The target was a DUF6907 domain-containing protein from Streptomyces, or possibly one domain of it. Its site combined strands and loops, with many acidic side chains and several aromatic ones. The binder was an antibody Fv, with its heavy chain (HC) and light chain (LC) each numbered sequentially. Every structure and binding effect here was predicted, and none was measured.

Target sequence: MTIIDRLPQIASDAPVPYTVTDAGNRAADLPAIQPGYRLVPALIGTRSAHQLAYIECANWCTEDHTEYPYMLDDIAHQGDEAHVSVPSFDNAFGVAHCLNARLYSDPASSDPRMRAAHILADDDTPLQAHLTEEMADQLADDFAAFAAHLRRLARSARLANQTAGGAE

Starting design: VH: EVQLVESGGGLVQPGRSLTLSCGASGFTFSRKYMHWVRQAPGKGLEWVSGIHPSGDPIGYADSVKGRFIISRDNAKNSLYLHMRSLTAEDTALYYCAKSFRFKGRNRYTLLYWGQGTLVTVSS VL: QSVLTQPPSVSAAPGQKVAISCSGSTSNIGRYGVSWYQQFPGTAPKLLLYDNKERPSGIPDRFSGSKSGTSATLGITGLQTGDEAVYFCSTWDSSLYASLFGGGTKLTVL

Folding the sequences together gives this model.
């Protein structure tokens, strides 16, 4: 017996979240899976009252949805995290700040921009930024310009220190 | 099932050092923010430090800056707190805690806690 | 004194309701989501709420939360004797670069 439980569709083209339980792993009984998605196991429910089920999960998602039980509308997808540390020689621990970014989607959100695959960026605080691919491309251009400037600052510092070290 | 088991606590004299360990299981340790929180006897909770999955510390409480170092070994699923220059004010039950990230948020929200390891700093 | 200020104690009878406040500043509660923890004697803290009002799986809806400006409130309705515990608020602070806990509020159910 295959049991499919779906969230209500909001006016959008985004995939509607669902679960498949029981013997519902039989291929003939499964809904057509959206391109770029696969069925994965998940714990659905509360800590005290949950079941193993299968959910539609983006191929780029690296979350293990069996690590903690969630209600279906609470599940989000996340990819691997890219990370940049800002070092500081006067900090006892060598790092002053961190920046992070990863792919993200919240398939049960009422906001179609949140349901679509996009970039979640944050730092070592609980502040978060949600970027479209277009916003992420612009930020990447800004970082490239910033990186070029950092190299110019490093060259200037080396030259200044060579002059100081060569002075008698 | 998530388990966090702290160890390494004990009685130490002021000015000495001590290293606490936390063994973790039941989750992908290398992808999670981890924290130390302490509680002096009969007192409230004090966040001590947190650490990024990469091993970079995210910060320290002012009361421990320069004396404590948080670290992790992702191959061993272990979190550490190296404590130096201990004083009586460091006497506390030290908890290891795992962050909870709901929909990519709340990396500083602590869902799973260990039982704690007691550090007593006394002459 | 804690940067996040909570009343040291509150009390109410079984079946009643109670509110526990947590006052902070623009660098903490005014900027970041607030979490609430419950602690029984001799046990580790338990997460009750995060992001001001969200309940993790298994927390009953008689626990609620809200935030206004730089102040947060934990509400508990239908009080039970088993709710007798210490309650802590928590959030990040951008000025201190640290996670903060309030001083804790002891709830007595009489």
């Amino acid at each position: 017996m295959t049991i499919i439980d779906r969230l209500p569709q909001i006016a959008s083209d985004a995939p509607v979240p669902y679960t498949v339980t029981d013997a519902g792993n039989r291929a003939a009984d499964l809904p057509a899976i959206q391109p770029g998605y696969r069925l994965v196991p998940a714990l659905i429910g509360t800590r005290s009252a949950h079941q193993l089920a299968y959910i539609e999960c983006a191929n780029w998602c690296t979350e293990d949805h069996t690590e903690y039980p969630y209600m279906l509308d609470d599940i989000a997808h996340q990819g691997d995290e890219a990370h940049v540390s800002v070092p500081s020689f006067d900090n006892a621990f060598g790092v002053a700040h961190c920046l992070n970014a990863r792919l993200y989607s919240d398939p049960a959100s009422s906001d179609p921009r949140m349901r679509a695959a996009h970039i979640l960026a944050d730092d070592d605080t609980p502040l978060q930024a949600h970027l479209t691919e277009e916003m992420a491309d612009q930020l990447a251009d800004d970082f490239a310009a910033f990186a070029a400037h950092l190299r110019r600052l490093a060259r200037s510092a080396r030259l200044a220190n060579q002059t100081a070290g060569g002075a008698e | 099932e998530v388990q966090l088991v702290e160890s390494g606590g004990g009685l130490v004299q002021p000015g000495r050092s001590l290293t606490l360990s936390c063994g973790a299981s039941g989750f992908t340790f290398s992808r999670k923010y981890m924290h130390w929180v302490r509680q002096a006897p009969g007192k409230g909770l004090e966040w001590v430090s947190g650490i990024h999955p990469s091993g970079d510390p995210i910060g320290y409480a002012d009361s421990v800056k320069g004396r404590f170092i948080i670290s992790r070994d992702n191959a061993k699923n272990s979190l550490y707190l190296h404590m130096r220059s201990l004083t009586a004010e460091d006497t506390a039950l030290y908890y290891c805690a795992k962050s909870f990230r709901f929909k990519g948020r709340n990396r500083y929200t602590l869902l799973y806690w260990g039982q704690g390891t007691l550090v007593t700093v006394s002459s | 004194q804690s940067v996040l200020t909570q009343p040291p104690s509150v009390s109410a009878a079984p079946g009643q309701k109670v509110a526990i406040s947590c006052s902070g500043s623009t660098s903490n509660i005014g900027r970041y989501g607030v979490s609430w923890y419950q602690q029984f004697p001799g046990t580790a803290p338990k997460l009750l709420l995060y992001d001001n009002k969200e309940r993790p799986s298994g927390i009953p809806d008689r626990f609620s939360g809200s935030k206004s400006g730089t102040s947060a409130t934990l509400g508990i309705t239908g009080l039970q004797t088993g709710d007798e515990a210490v309650y802590f608020c928590s959030t990040w602070d951008s000025s201190l670069y640290a996670s903060l806990f309030g001083g804790g509020t002891k709830l007595t159910v009489l």

Each mutant was built on the incumbent, the best design so far, and compared with it. Residues marked HC or LC belong to the antibody, and all others to the target.

## Mutant 1: HC S54

HC S54->N, in CDR-H2, left the calculation essentially indifferent. Serine had only grazed H83, and the longer asparagine rested against it. The closer contact brought no clear advantage, so the starting design stayed.

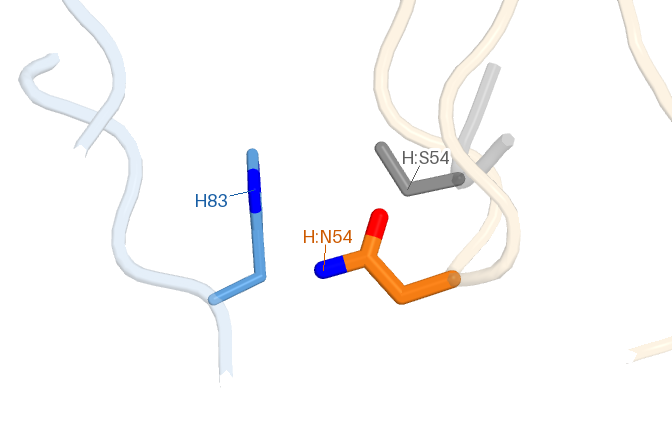
HC S54->N is shown beside H83, with the old side chain gray, the new one orange and target residues blue. Here and below, any dashes link polar atoms that lie close in one sampled model; a bond that most other predictions lack is treated as absent in the text.

## Mutant 2: HC S54 and HC L111

Together, HC S54->D and HC L111->R were disfavored by the calculation, and the complex could not be modelled reliably. The serine had been near H83, while the CDR-H3 leucine had lain against Y68. Adding an acid near an acidic surface or replacing a hydrophobic contact with a charge could each have been costly, but the pair did not separate them.

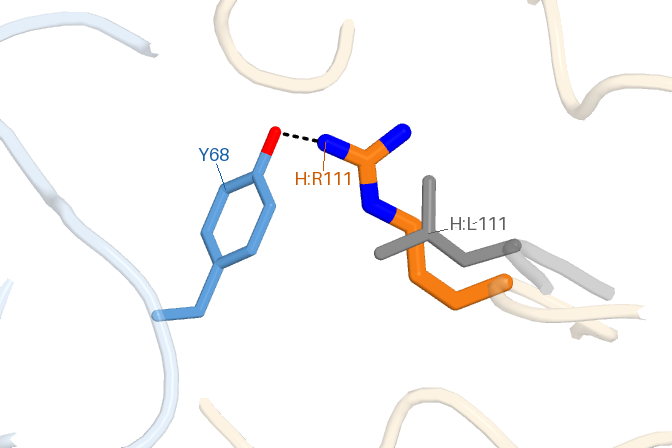
HC L111->R is shown with Y68.

## Mutant 3: HC G104

The calculation disfavored HC G104->V and found no dependable placement for it. This CDR-H3 glycine had hydrogen-bonded through its backbone to R102 and Q128. A branched side chain probably crowded that close approach or restricted the shape of the loop.

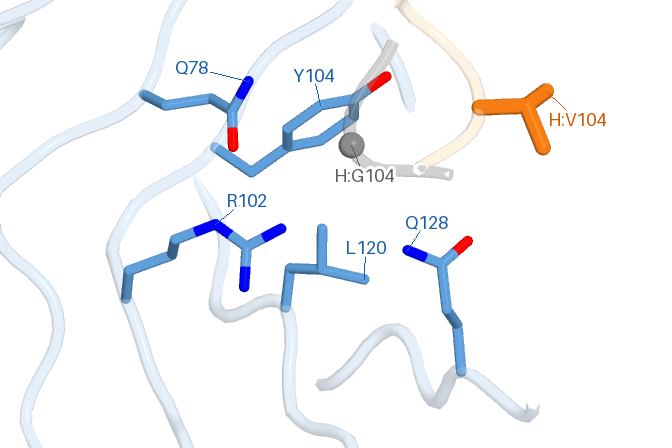
HC G104->V, laid onto the earlier design's pose, is shown with Q78, R102, Y104, L120 and Q128.

## Mutant 4: LC Y32

LC Y32->F, in CDR-L1, came out about even and was not adopted. Tyrosine had leaned on P126, and phenylalanine touched both T125 and P126. The ring seemed to supply the contact, with little help from the hydroxyl.

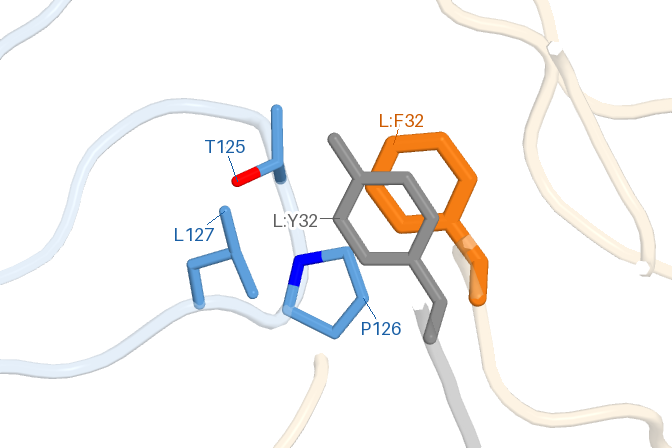
LC Y32->F is shown with T125, P126 and L127.

## Mutant 5: HC K103

HC K103->P was disfavored, and its position on the target was uncertain. This CDR-H3 lysine had formed a salt bridge with D106, hydrogen-bonded to the backbone of D73, and lain along D74 and A76. Its own backbone had bonded to Y104. Proline lacks the charge, the reach and the backbone NH, any of which might have mattered.

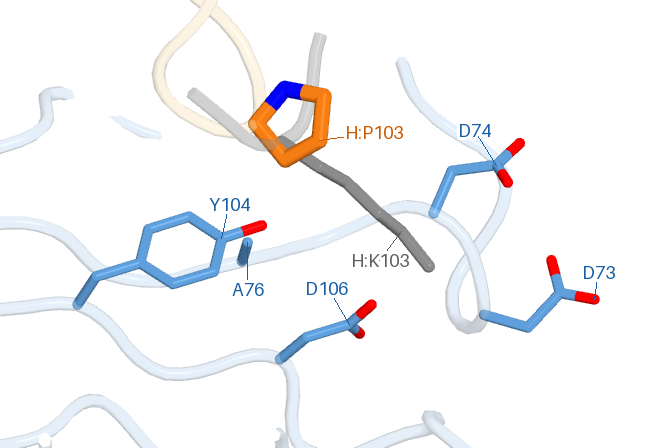
HC K103->P is shown with D73, D74, A76, Y104 and D106.

## Mutant 6: LC W92

The calculation favored LC W92->Y, in CDR-L3, making it the new incumbent. Tryptophan had merely brushed D124, whereas tyrosine settled against T125 and P126. The smaller ring apparently fitted this target loop better. Elsewhere, HC D56 gained contact with A96, and HC Y60 with V95.

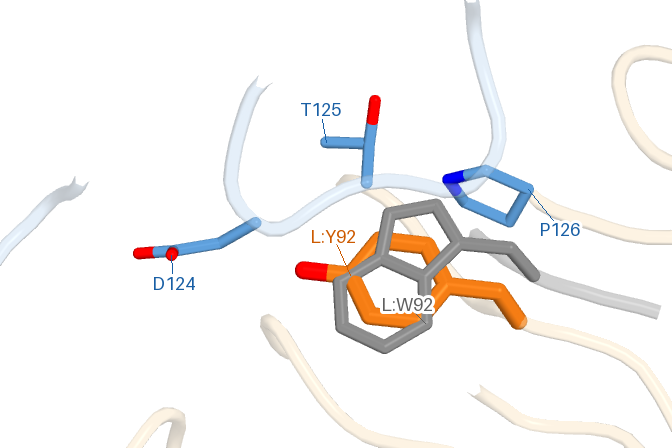
LC W92->Y is shown with D124, T125 and P126.

## Mutant 7: HC R107

HC R107->K, in CDR-H3, was favored and carried forward. Both side chains formed a salt bridge with D122 and a hydrogen bond to the backbone of D123. Arginine, however, had also sat close to the positive R102. Lysine's more compact charged group avoided that neighbor, plausibly keeping the attraction with less repulsion.

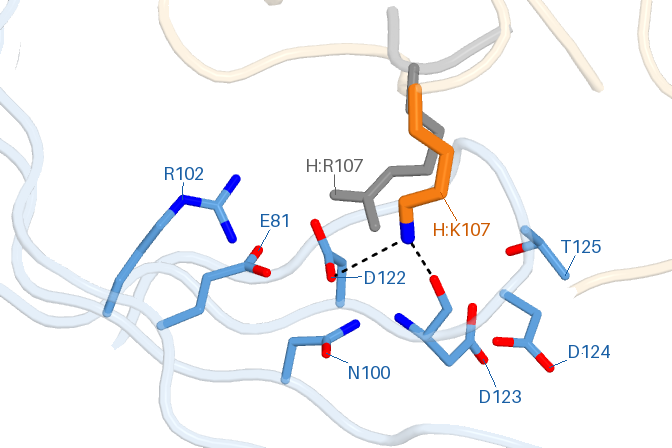
HC R107->K is shown with E81, N100, R102, D122, D123, D124 and T125.

## Mutant 8: HC K103 and HC R105

The CDR-H3 pair HC K103->Y and HC R105->M was disfavored. Tyrosine lay against Y104, L120 and Q128, giving up lysine's bonds to D106 and D73. Methionine touched P126, where arginine had only skimmed Q128. HC F102 also shifted away from Y70, and HC R101 lost its salt bridge with D122. Losing the lysine was a plausible cause, consistent with the proline mutant, but neither change was isolated.

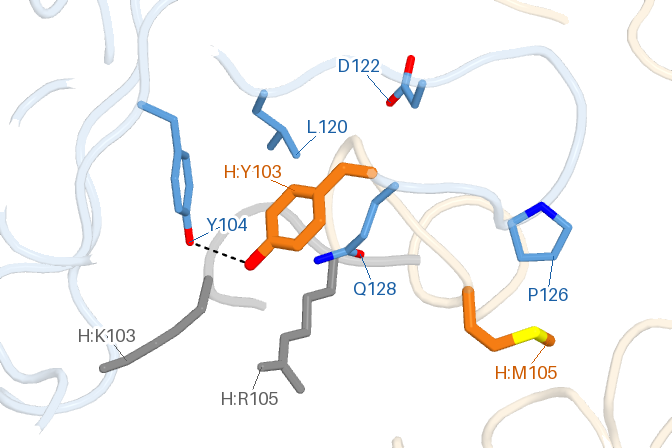
HC K103->Y and HC R105->M are shown with Y104, L120, D122, P126 and Q128, the old binder laid onto the new pose.

## Mutant 9: HC R101 and LC Y32

Combining HC R101->D with LC Y32->F was favored by the calculation, and both entered the incumbent. The CDR-H3 arginine had formed salt bridges with E81 and D122, but close to the like-charged R102. Aspartate instead hydrogen-bonded to Q78 and, through its backbone, to Y70, although it approached the acidic E63. The LC ring kept its contacts with P126 and L127.

The earlier neutral result for LC Y32->F pointed toward the aspartate, perhaps through relief of repulsion from R102. That test had used a different background, however, so the credit remained uncertain.

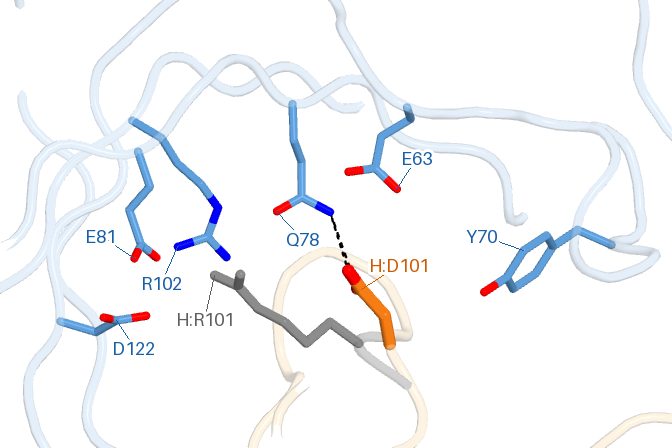
HC R101->D is shown with E63, Y70, Q78, E81, R102 and D122.

## Mutant 10: HC P57

With HC P57->L, in CDR-H2, the design was disfavored. Proline had scarcely met V95, while leucine reached F93. Meanwhile, HC D101 lost its hydrogen bond to Q78, and HC K103 its bond to D73. Proline may have mattered more for shaping the loop than for touching the target.

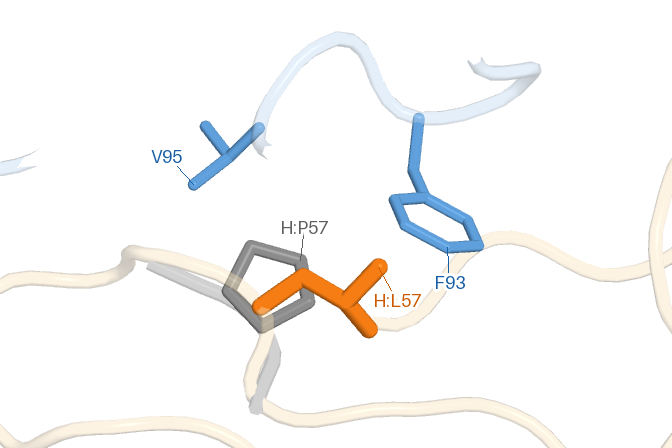
HC P57->L is shown with F93 and V95.

## Mutant 11: HC H52

The calculation strongly disfavored HC H52->E. This CDR-H2 histidine had rested on H83 and hydrogen-bonded to E81, H83 and N100. Glutamate touched C98 but lost that network and put a negative charge near E81 and D124. Repulsion probably compounded the missing bonds.

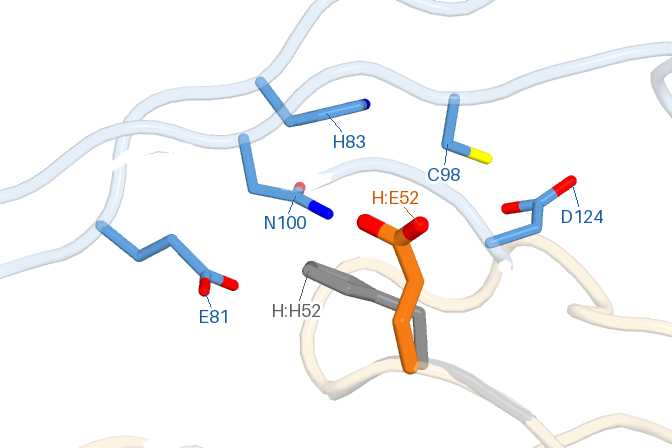
HC H52->E is shown with E81, H83, C98, N100 and D124.

## Mutant 12: HC G59 and HC R105

HC G59->Y, in CDR-H2, together with HC R105->Q was disfavored. Tyrosine reached D124, where glycine had made no lasting contact. Glutamine turned a glancing contact with Q128 into hydrogen bonds with that residue and the backbone of P126. However, HC Y108 lost its packing against D124 and T125. The new ring may have displaced it, though the pair left the cause open.

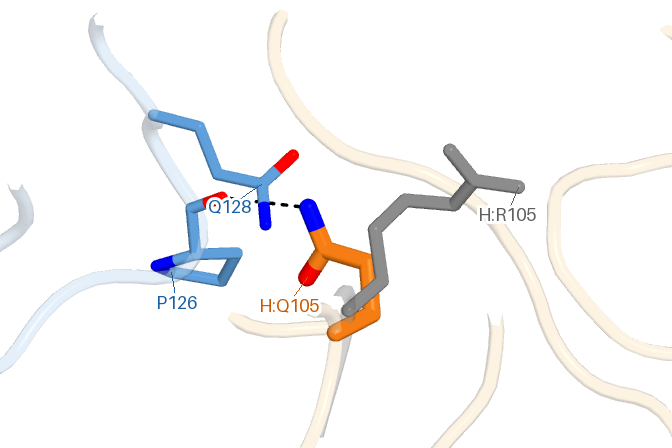
HC R105->Q is shown with P126 and Q128.

## Mutant 13: HC P57

HC P57->Q was disfavored by the calculation. Glutamine reached C98 and D124, in place of proline's faint contact with V95. Elsewhere, HC I69 left F93, HC F100 left Y68, and HC R31 exchanged D80 for E63 as its salt-bridge partner. Polar and hydrophobic replacements had now both added local contact yet fared worse, supporting a structural role for proline.

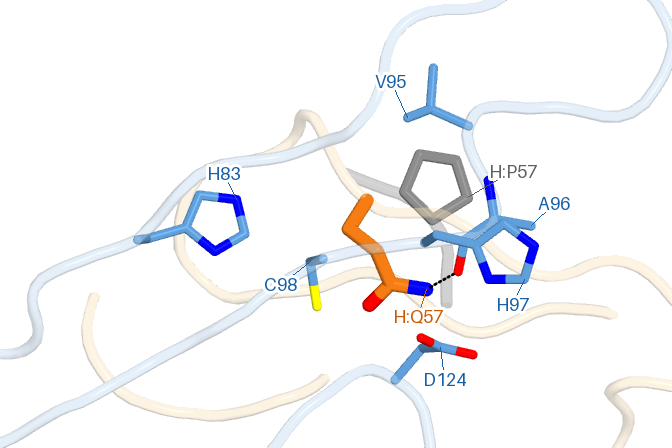
HC P57->Q is shown with H83, V95, A96, H97, C98 and D124.

## Mutant 14: HC F100

The calculation disfavored HC F100->L, in CDR-H3. Phenylalanine had nestled against Y68 and Y70, whereas leucine hardly reached Y70. Neighboring HC D101 also lost its hydrogen bonds to Y70 and Q78. Hydrophobicity alone seemed insufficient here, and the broad ring may have helped seat the loop.

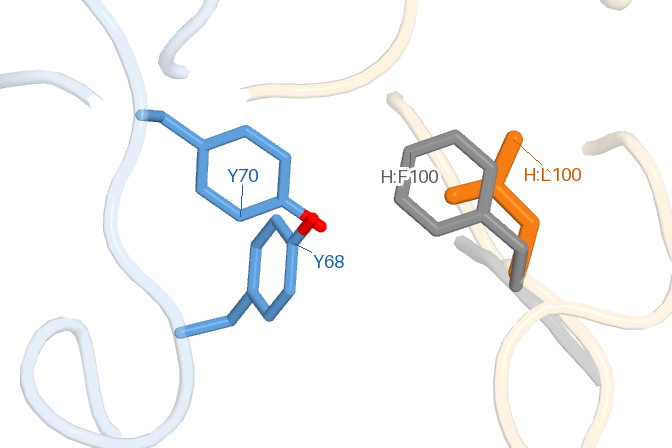
HC F100->L is shown with Y68 and Y70.

## Mutant 15: HC Y108

HC Y108->T was strongly disfavored. This CDR-H3 tyrosine had spanned D124, T125 and P126 and hydrogen-bonded to the backbone of D124. Threonine only grazed P126, and HC G104 lost its backbone bond to R102. Although threonine also carries a hydroxyl, it apparently lacked the reach and surface to substitute.

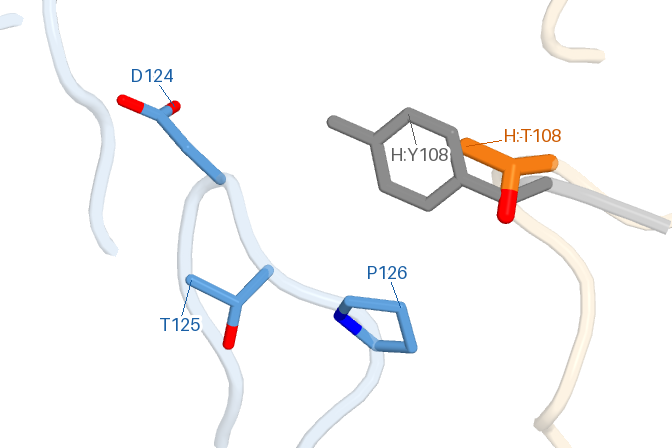
HC Y108->T is shown with D124, T125 and P126.

## The resulting design

The best design overall was mutant 9, carrying LC W92->Y, HC R107->K, HC R101->D and LC Y32->F. The calculation favored it by a wide margin over the start and modelled its interface with confidence.

Final design: VH: EVQLVESGGGLVQPGRSLTLSCGASGFTFSRKYMHWVRQAPGKGLEWVSGIHPSGDPIGYADSVKGRFIISRDNAKNSLYLHMRSLTAEDTALYYCAKSFDFKGRNKYTLLYWGQGTLVTVSS VL: QSVLTQPPSVSAAPGQKVAISCSGSTSNIGRFGVSWYQQFPGTAPKLLLYDNKERPSGIPDRFSGSKSGTSATLGITGLQTGDEAVYFCSTYDSSLYASLFGGGTKLTVL

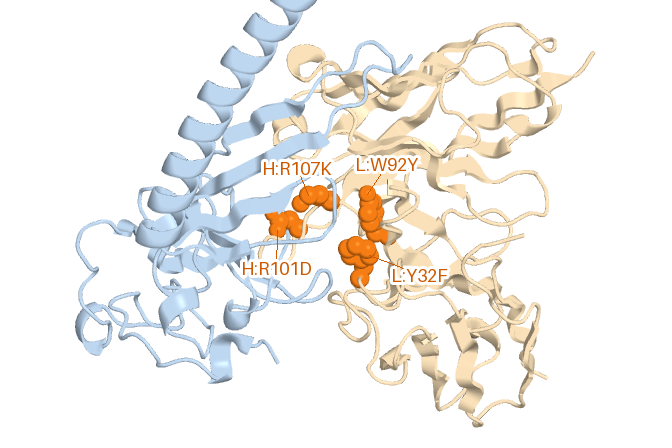
The whole final complex is shown with the target pale blue, the binder pale orange and the side chains that differ from the start as orange spheres.

## What the target wanted

The predictions favored aromatic rings on two patches: HC F100 against Y68 and Y70, and HC Y108 and LC Y92 along the loop around T125 and P126. Either tyrosine or phenylalanine served at LC position 32. They also favored keeping HC H52 for hydrogen bonding around H83, and HC G104 and HC P57, probably for loop geometry.

Charge had to suit its immediate neighbors. The predictions favored HC K103 beside D106 and HC K107 beside D122, with HC D101 supported only as part of a pair. They argued against arginine crowding R102, an acid at HC position 52, shrinking the key CDR-H3 rings, and gaining a local contact at the expense of the established interface.